The target is a Bacteroidota toxin of the type II toxin-antitoxin RelE/ParE family, possibly a single domain of the protein. The site is mostly helical, mixing hydrophobic and acidic side chains around a short loop. The binder is a nanobody, numbered sequentially along its chain rather than by an antibody scheme. All structures and binding effects here are computed, and however believable, none has been measured.

Target sequence: MRVNWSKAALSQLEKALDFISGQGFIDYAIEVEDGIVSRIENLPENYNIYPIDKYKNGNDGSFRAFEFNEYRVSYRIKKSEIKILRIRHTSRKPLNY

Starting nanobody: QVQLVESGGGLVQAGGSLRLSCVVSGSISSIYLMGWYRQAPGKQRELVAAINSNGKTYYVDSVKGRFTISKDNAKKTVYLQMNSLKPEDTADYFCNLLSFSSNAERVWGQGTQVTVSS

Modelled complex:
């Protein structure tokens, strides 16, 4: 099972890390990056440990999310892949998708 | 693929200096954050210094004032100038970067050994 990142998720992580480091908190940006990326890399072995994503409309149980250091990571479990869908700060208004 | 090659390690007396280099090669669409980590025998790898795309820097407290991270975008190289070296700086030193291409992938080099004798 492979991890596949959407362009949206890549852009959202990049913008989050750029914002954090631009504020002068480079050590925290590294912590956020390491924590999010390591959890994503472990998903092929542990994809079912995180809750079903309550913001996904019409969720058939394949859309899940986890939160780390004030970021919510949404992903989908497919037969041969795990698709990383979006990464959003938890202080933002939640958006259904 | 992005590859990182470290060089500049070696044996040095306490109080001495070394300059580590990390050459980035391969196709790079976006580089956000580059860093130097070190790992002493039996210990976990720890961050030493980092530099972002805008040139902002970070240092762990134990190296502040002694180590300087810098980069040369034209040569695709990141440097770690290590001054006033202490035996406790003895470690294998690794550079890394976060590559934003088809995924967010942290890429590591093979490491370069620094040994500081008393």
């Amino acid at each position: 099972m492979r991890v596949n990142w959407s362009k949206a998720a890549l852009s959202q992580l990049e913008k989050a890390l750029d914002f954090i480091s631009g504020q002068g908190f480079i050590d925290y940006a590294i912590e956020v990056e390491d924590g999010i990326v390591s959890r994503i890399e472990n998903l092929p072995e542990n994809y079912n440990i995180y809750p079903i994503d309550k913001y996904k409309n019409g969720n058939d149980g394949s859309f899940r999310a986890f939160e780390f250091n004030e970021y919510r990571v949404s992903y989908r479990i497919k037969k041969s892949e795990i698709k990383i869908l979006r990464i959003r700060h938890t202080s933002r208004k939640p958006l259904n998708y | 693929q992005v590859q990182l090659v470290e060089s500049g390690g070696g044996l040095v007396q306490a109080g001495g200096s070394l300059r580590l280099s990390c050459v980035v090669s391969g196709s790079i669409s976006s580089i956000y954050l580059m860093g130097w980590y070190r790992q002493a025998p039996g210990k976990q790898r720890e961050l030493v210094a980092a530099i972002n795309s805008n040139g902002k820097t970070y240092y762990v407290d134990s190296v502040k004032g002694r180590f300087t991270i810098s980069k040369d975008n034209a040569k695709k190289t990141v440097y770690l100038q290590m001054n006033s070296l202490k035996p406790e700086d003895t470690a294998d030193y690794f550079c890394n970067l976060l590559s934003f291409s088809s995924n967010a992938e942290r890429v590591w080099g093979q490491g370069t050994q620094v040994t500081v004798s008393s």

Each step makes one or more swaps in the current lead, the best design so far, and is judged against it.

Step 1. S30N + K56S + Y58N alters the binder's CDR1 and CDR2 loops. Ser30 hydrogen-bonds to the target's Glu14, Lys56 rests against its Gly22, and Tyr58 against its Ile26 and Asp27. True or false: these swaps cost the binder some predicted binding.

Result: True, predicted binding declines, and the starting design remains the lead. The variant cannot be placed reliably on the target. Shortening both CDR2 side chains may remove useful contact, but the three effects cannot be separated.

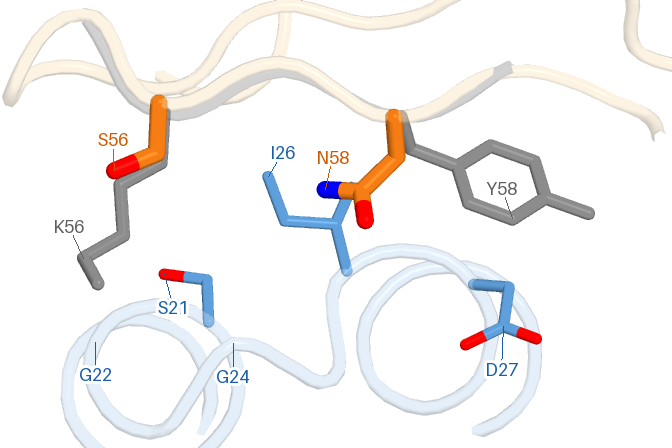
Y58N and K56S, overlaid on the earlier pose near target Gly22, Ile26 and Asp27, with old side chains gray, new ones orange and target residues blue. In every panel, a dashed line is a polar contact in that particular model; only those that persist from model to model count as bonds in the text.

Step 2. In CDR1, binder Leu33 touches the target's Ile30. Does L33I help or hurt in the model?

Result: It helps greatly, and Ile33 joins the lead. It keeps the contact with Ile30 and also reaches target Ser21. Nearby, binder Ser29 and Ile31 engage the target's Glu14, and Ile31 meets Asp18 as Tyr32 leaves it. Isoleucine is the same size as leucine but branches closer to the backbone, which may seat the loop better against the helices.

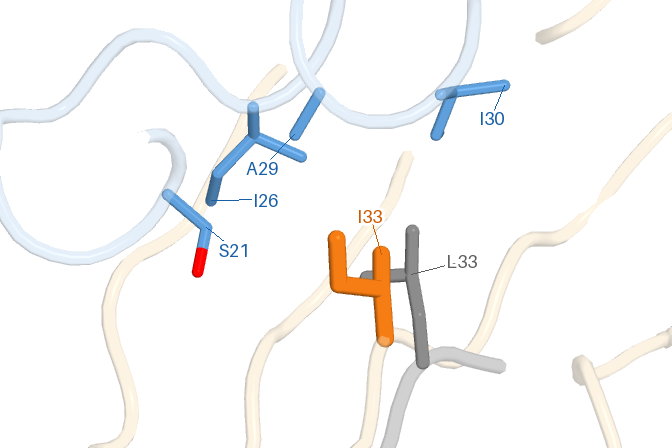
L33I beside target Ser21, Ile26, Ala29 and Ile30.

Step 3. Binder Ile31 lies against the target's Glu14 and Asp18, Lys56 against its Gly22, and Arg106, in CDR3, forms salt bridges with its Glu33 and Asp34. Is the predicted effect of I31K + K56D + R106K on affinity positive, negative or null?

Result: Strongly negative, so the lead is unchanged. Lys31 pairs with target Asp18 and Lys106 keeps the salt bridges, but Asp56 only grazes the target's loop. A short acidic side chain may suit that spot poorly, although it is not tested alone.

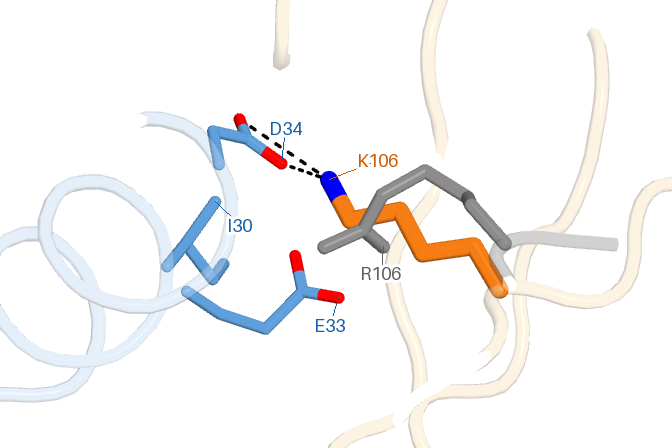
R106K beside target Ile30, Glu33 and Asp34.

Step 4. I31K + E105R + R106K repeats two of those swaps and alters binder Glu105, a CDR3 residue with no lasting target contact. Ile31 again starts against target Glu14 and Asp18, and Arg106 against Glu33 and Asp34. Is predicted binding lost?

Result: No, it is gained, and all three swaps carry forward. The pose shifts, with Arg105 settling against target Leu13 and Glu33 while Lys31 and Lys106 form salt bridges. Binder Asn52 gains a hydrogen bond to the backbone of target Ser21, and Phe100 trades target Leu13 for Asp18. Extra positive charge plausibly suits this acidic surface.

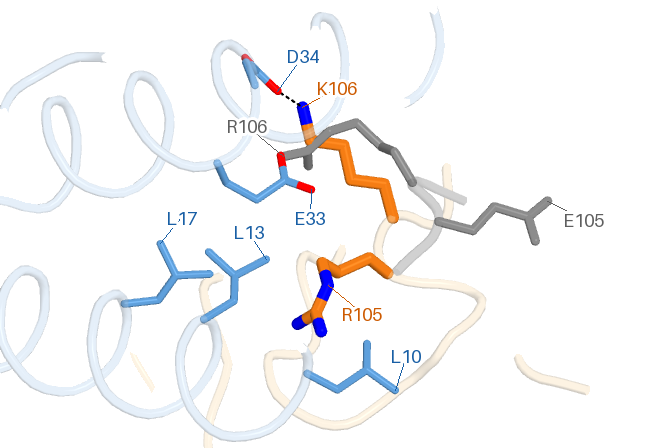
E105R and R106K near target Leu13, Leu17, Glu33 and Asp34.

Step 5. R105E restores the binder's original glutamate in place of the arginine touching target Leu13 and Glu33. True or false: the model expects this to weaken binding.

Result: True, by a large margin, so Arg105 stays. Glu105 sits near the target's Glu41, where like charges should repel, and binder Ile33 and Asn52 lose touch with target Ile26. This isolates position 105 and shows that the previous gain depends on its swap.

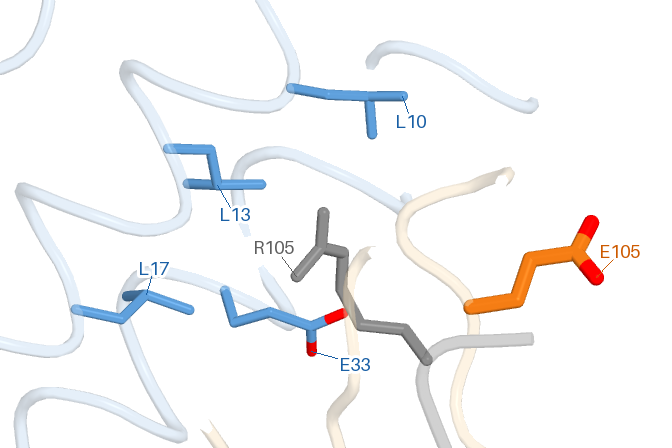
R105E near target Leu10, Leu13, Leu17 and Glu33.

Step 6. In CDR2, binder Asn52 hydrogen-bonds to the target's Ser21, including its backbone, and touches its Ile26. Does N52L help or hurt predicted binding?

Result: It hurts badly and is discarded. No dependable pose emerges. Leucine is close to asparagine in size, but its side chain cannot form hydrogen bonds, which probably matter here.

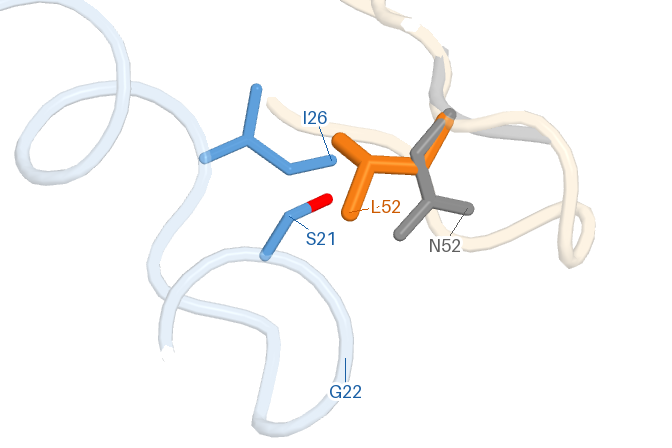
N52L, overlaid on the earlier pose beside target Ser21, Gly22 and Ile26.

Step 7. Binder Tyr58 covers target Ile26 and Asp27. In CDR3, Phe100 lies along target Glu14, Leu17, Asp18 and Ser21, and Lys106 pairs with Glu33 and Asp34. Is the modelled effect of Y58N + F100Y + K106N on affinity positive, negative or null?

Result: Sharply negative, and the lead stands. The model is unsure where this variant sits. Losing an aromatic ring at 58 and a charge at 106 could each contribute, as could the added hydroxyl at 100.

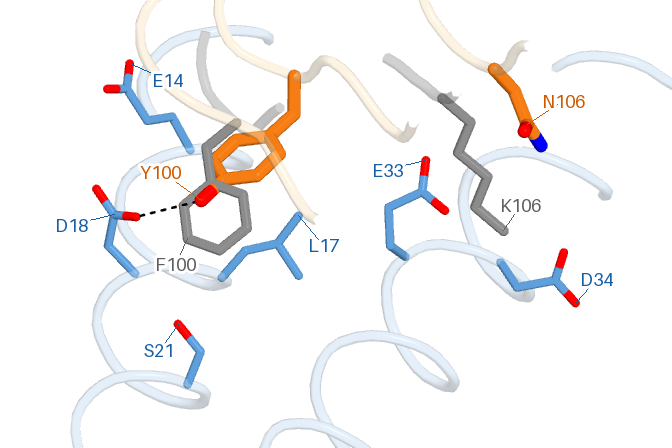
F100Y and K106N near target Glu14, Leu17, Asp18, Ser21, Glu33 and Asp34.

Step 8. Binder Tyr58 contacts target Ile26 and Asp27, Leu98 in CDR3 meets Ile30 and Glu33, and Arg105 meets Leu13 and Glu33. Is predicted binding lost with Y58L + L98Y + R105Q?

Result: Yes, it falls steeply, and none of the swaps is kept. Again no trustworthy pose is found. Glutamine removes the charge at 105 and tyrosine may crowd position 98, but no single swap can be blamed.

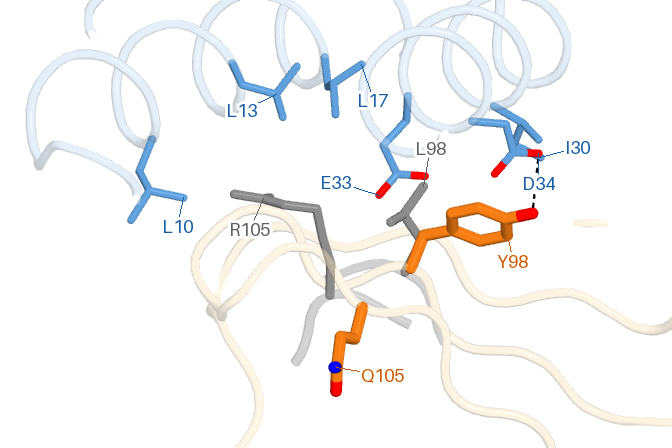
L98Y and R105Q near target Leu13, Ile30, Glu33 and Asp34.

Step 9. N54S + K56Y + T57F falls entirely within CDR2. Binder Asn54 brushes the target's Gly22, Lys56 rests on that glycine, and Thr57 skims its Ile26. True or false: predicted binding suffers.

Result: True, and heavily, leaving the lead as it is. Tyr56 still meets Gly22, Phe57 makes only glancing contact with Ile26, and Ser54 has no consistent partner. Farther away, binder Lys106 loses its salt bridge to target Glu33. These modest changes do not fully explain so large a drop.

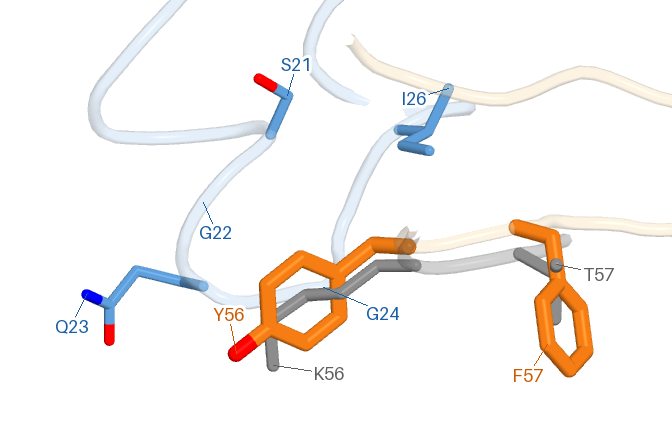
K56Y and T57F near target Ser21, Gly22, Gly24 and Ile26.

Step 10. Binder Ala104, in CDR3, makes no persistent contact with the target in the current lead. Does A104P help or hurt the prediction?

Result: It helps, and Pro104 is carried forward. The proline has no steady target partner either, so contacts do not explain the gain. Because proline restricts the backbone, it may hold the loop in a useful shape just ahead of Arg105 and Lys106.

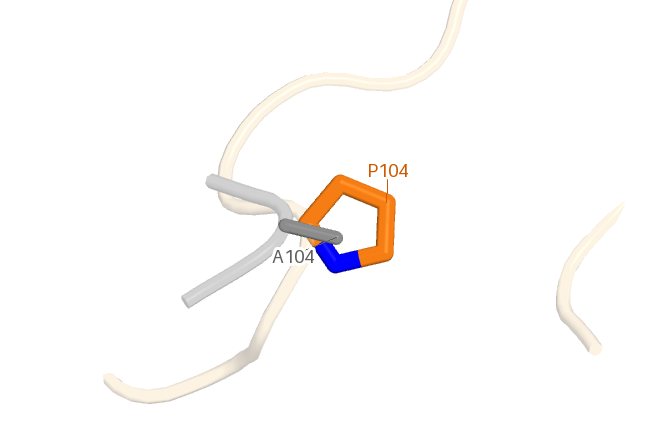
A104P, with no target residue near enough to draw.

Step 11. Binder Phe100 spans the target's Glu14, Leu17, Asp18 and Ser21. Is the computed effect of F100Y alone on affinity positive, negative or null?

Result: Negative, so Phe100 remains. Tyrosine keeps the other contacts but loses Ser21. Its hydroxyl may be awkward to fit against this helix, nudging the ring out of place.

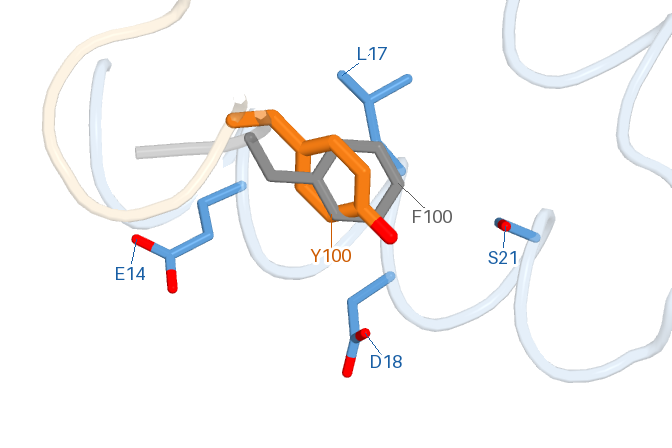
F100Y beside target Glu14, Leu17, Asp18 and Ser21.

Step 12. In the current lead, binder Arg105 lies against the target's Glu33 and forms a salt bridge with it. Is predicted binding lost with R105V?

Result: Yes, a great deal, and the swap is dropped. Val105 makes no sustained contact, and binder Phe100 slips off target Ser21. Since a neutral residue also fares poorly, arginine probably does more than relieve glutamate's repulsion, contributing its own reach and charge.

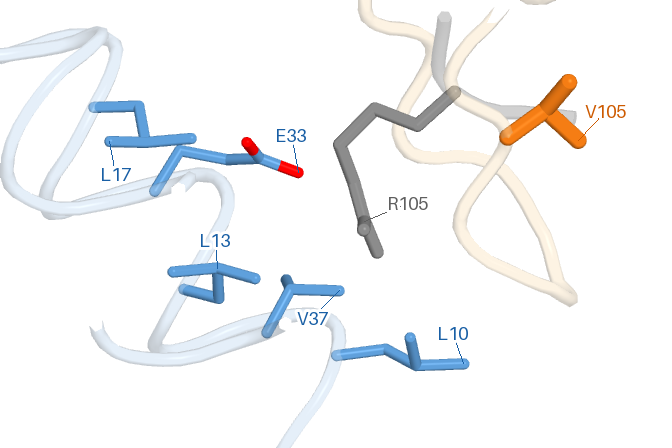
R105V near target Leu13, Leu17, Glu33 and Val37.

Step 13. Binder Lys106 forms salt bridges with the target's Glu33 and Asp34. True or false: K106R gives up some predicted binding.

Result: False, predicted binding is about the same, and the lead keeps lysine. Arg106 still pairs with Glu33 and exchanges the Asp34 bridge for a hydrogen bond to the backbone of target Ile30. Either long, positive side chain seems to serve.

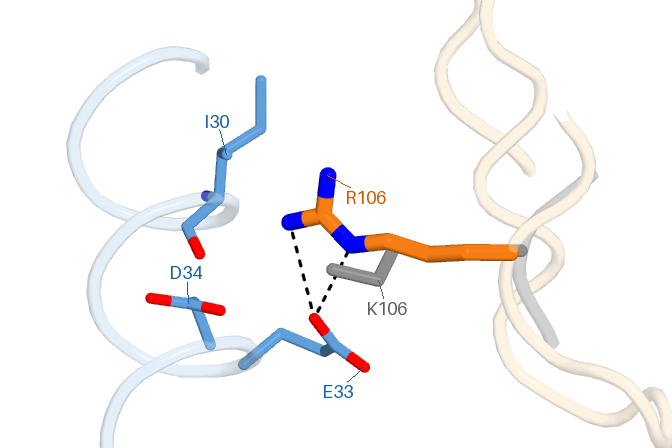
K106R beside target Ile30, Glu33 and Asp34.

Step 14. Binder Asn52 hydrogen-bonds to target Ser21 and touches Ile26, Thr57 lightly meets Ile26, and Leu98 leans on Glu33. Does N52Q + T57D + L98V help or hurt in the model?

Result: It hurts severely, and the lead is retained. The variant's placement is uncertain. Glutamine may be too long to reproduce asparagine's hydrogen bonds, but the new acid at 57 and the smaller side chain at 98 are also possible causes.

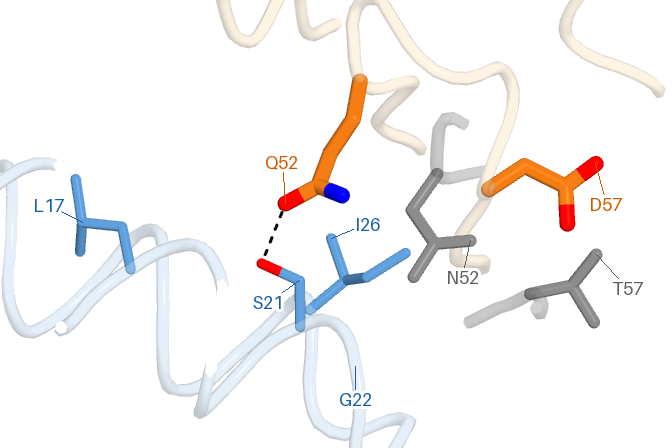
N52Q and T57D near target Leu17, Ser21, Gly22 and Ile26.

Step 15. K106Y replaces the binder lysine that pairs with target Glu33 and Asp34. Is the predicted effect on affinity positive, negative or null?

Result: Very negative, so Lys106 stays. Tyr106 touches and hydrogen-bonds to Glu33, but the salt bridges are gone, and binder Asn52 loses its bond to the backbone of target Ser21. A neutral hydrogen bond appears to be a poor substitute for positive charge here.

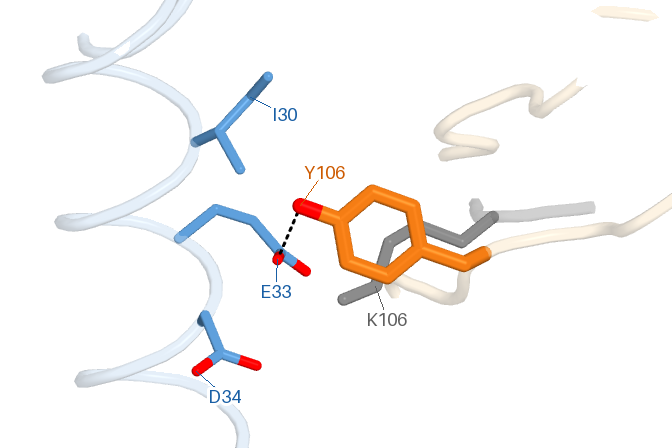
K106Y beside target Ile30, Glu33 and Asp34.

Step 16. N52L is now made in the lead that carries Pro104, where binder Asn52 still hydrogen-bonds to target Ser21 and touches Ile26. Is predicted binding lost?

Result: Yes, it drops sharply, and Asn52 is kept. As in step 6, the model finds no convincing pose, which supports the idea that this position needs its polar amide.

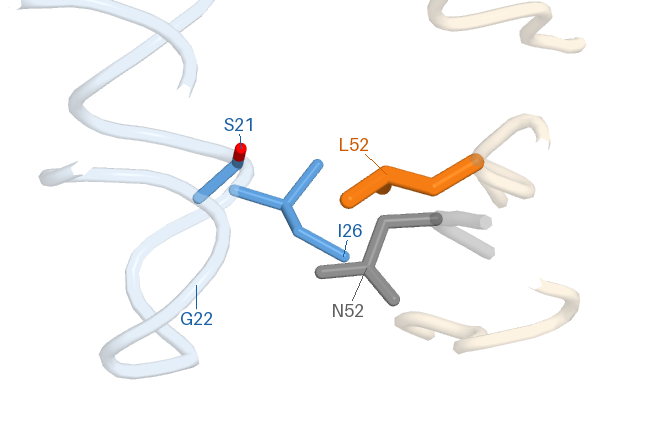
N52L near target Ser21, Gly22 and Ile26.

Step 17. Binder Lys56 rests against Gly22, beside the target's short loop. True or false: K56N reduces predicted binding.

Result: True, and by a lot, so the lead is unchanged. Asn56 only skirts target Ser21, Gly22 and Ile26, while binder Ile33 loses target Ile26 and Phe100 loses Asp18 and Ser21. Lysine's long, flexible chain and positive charge may help steady this edge of the interface.

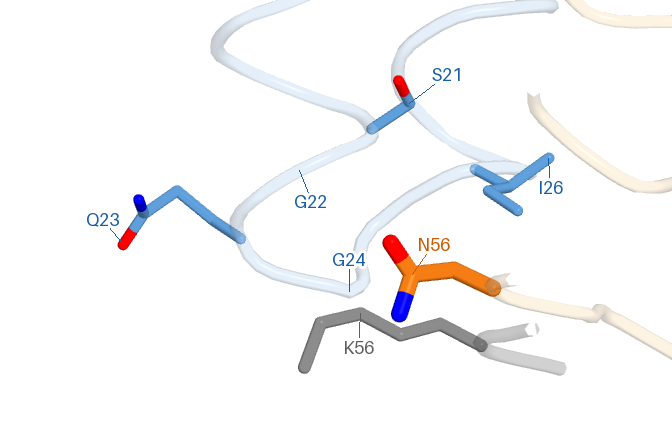
K56N near target Ser21, Gly22, Gly24 and Ile26.

The best design overall is the one from step 10, carrying I31K + L33I + A104P + E105R + R106K. It is predicted to bind far better than the starting nanobody, and its interface is modelled with confidence.

Final nanobody: QVQLVESGGGLVQAGGSLRLSCVVSGSISSKYIMGWYRQAPGKQRELVAAINSNGKTYYVDSVKGRFTISKDNAKKTVYLQMNSLKPEDTADYFCNLLSFSSNPRKVWGQGTQVTVSS

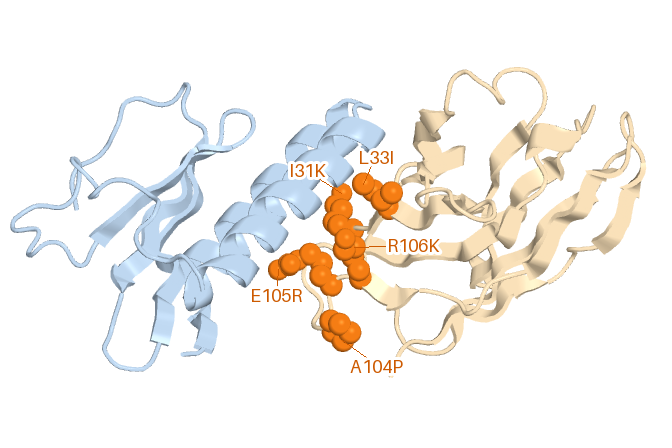
The whole final complex, with the target pale blue, the binder pale orange and the side chains that differ from the start shown as orange spheres.

The predictions favor a binder that offers positive charge to the target's acidic residues: arginine at 105 for Glu33, and lysine or arginine at 106 for the Glu33 and Asp34 patch. Binder Lys31 pairs with target Asp18, though its benefit is never isolated.

Between these charges, the model prefers closely fitted hydrophobic side chains, with isoleucine at 33 against target Ser21, Ile26 and Ile30, and phenylalanine at 100 along the helix bearing Leu17. In CDR2 it favors Asn52 for hydrogen bonds to target Ser21 and Lys56 over target Gly22, while proline at 104 may support the shape of CDR3. Binder Tyr58 and Leu98 also make contact and seem worth keeping, although they are changed only alongside other swaps.

The choices the predictions argue against are an acidic or small neutral residue at 105, tyrosine at 100 or 106, leucine at 52 and a shorter, uncharged side chain at 56.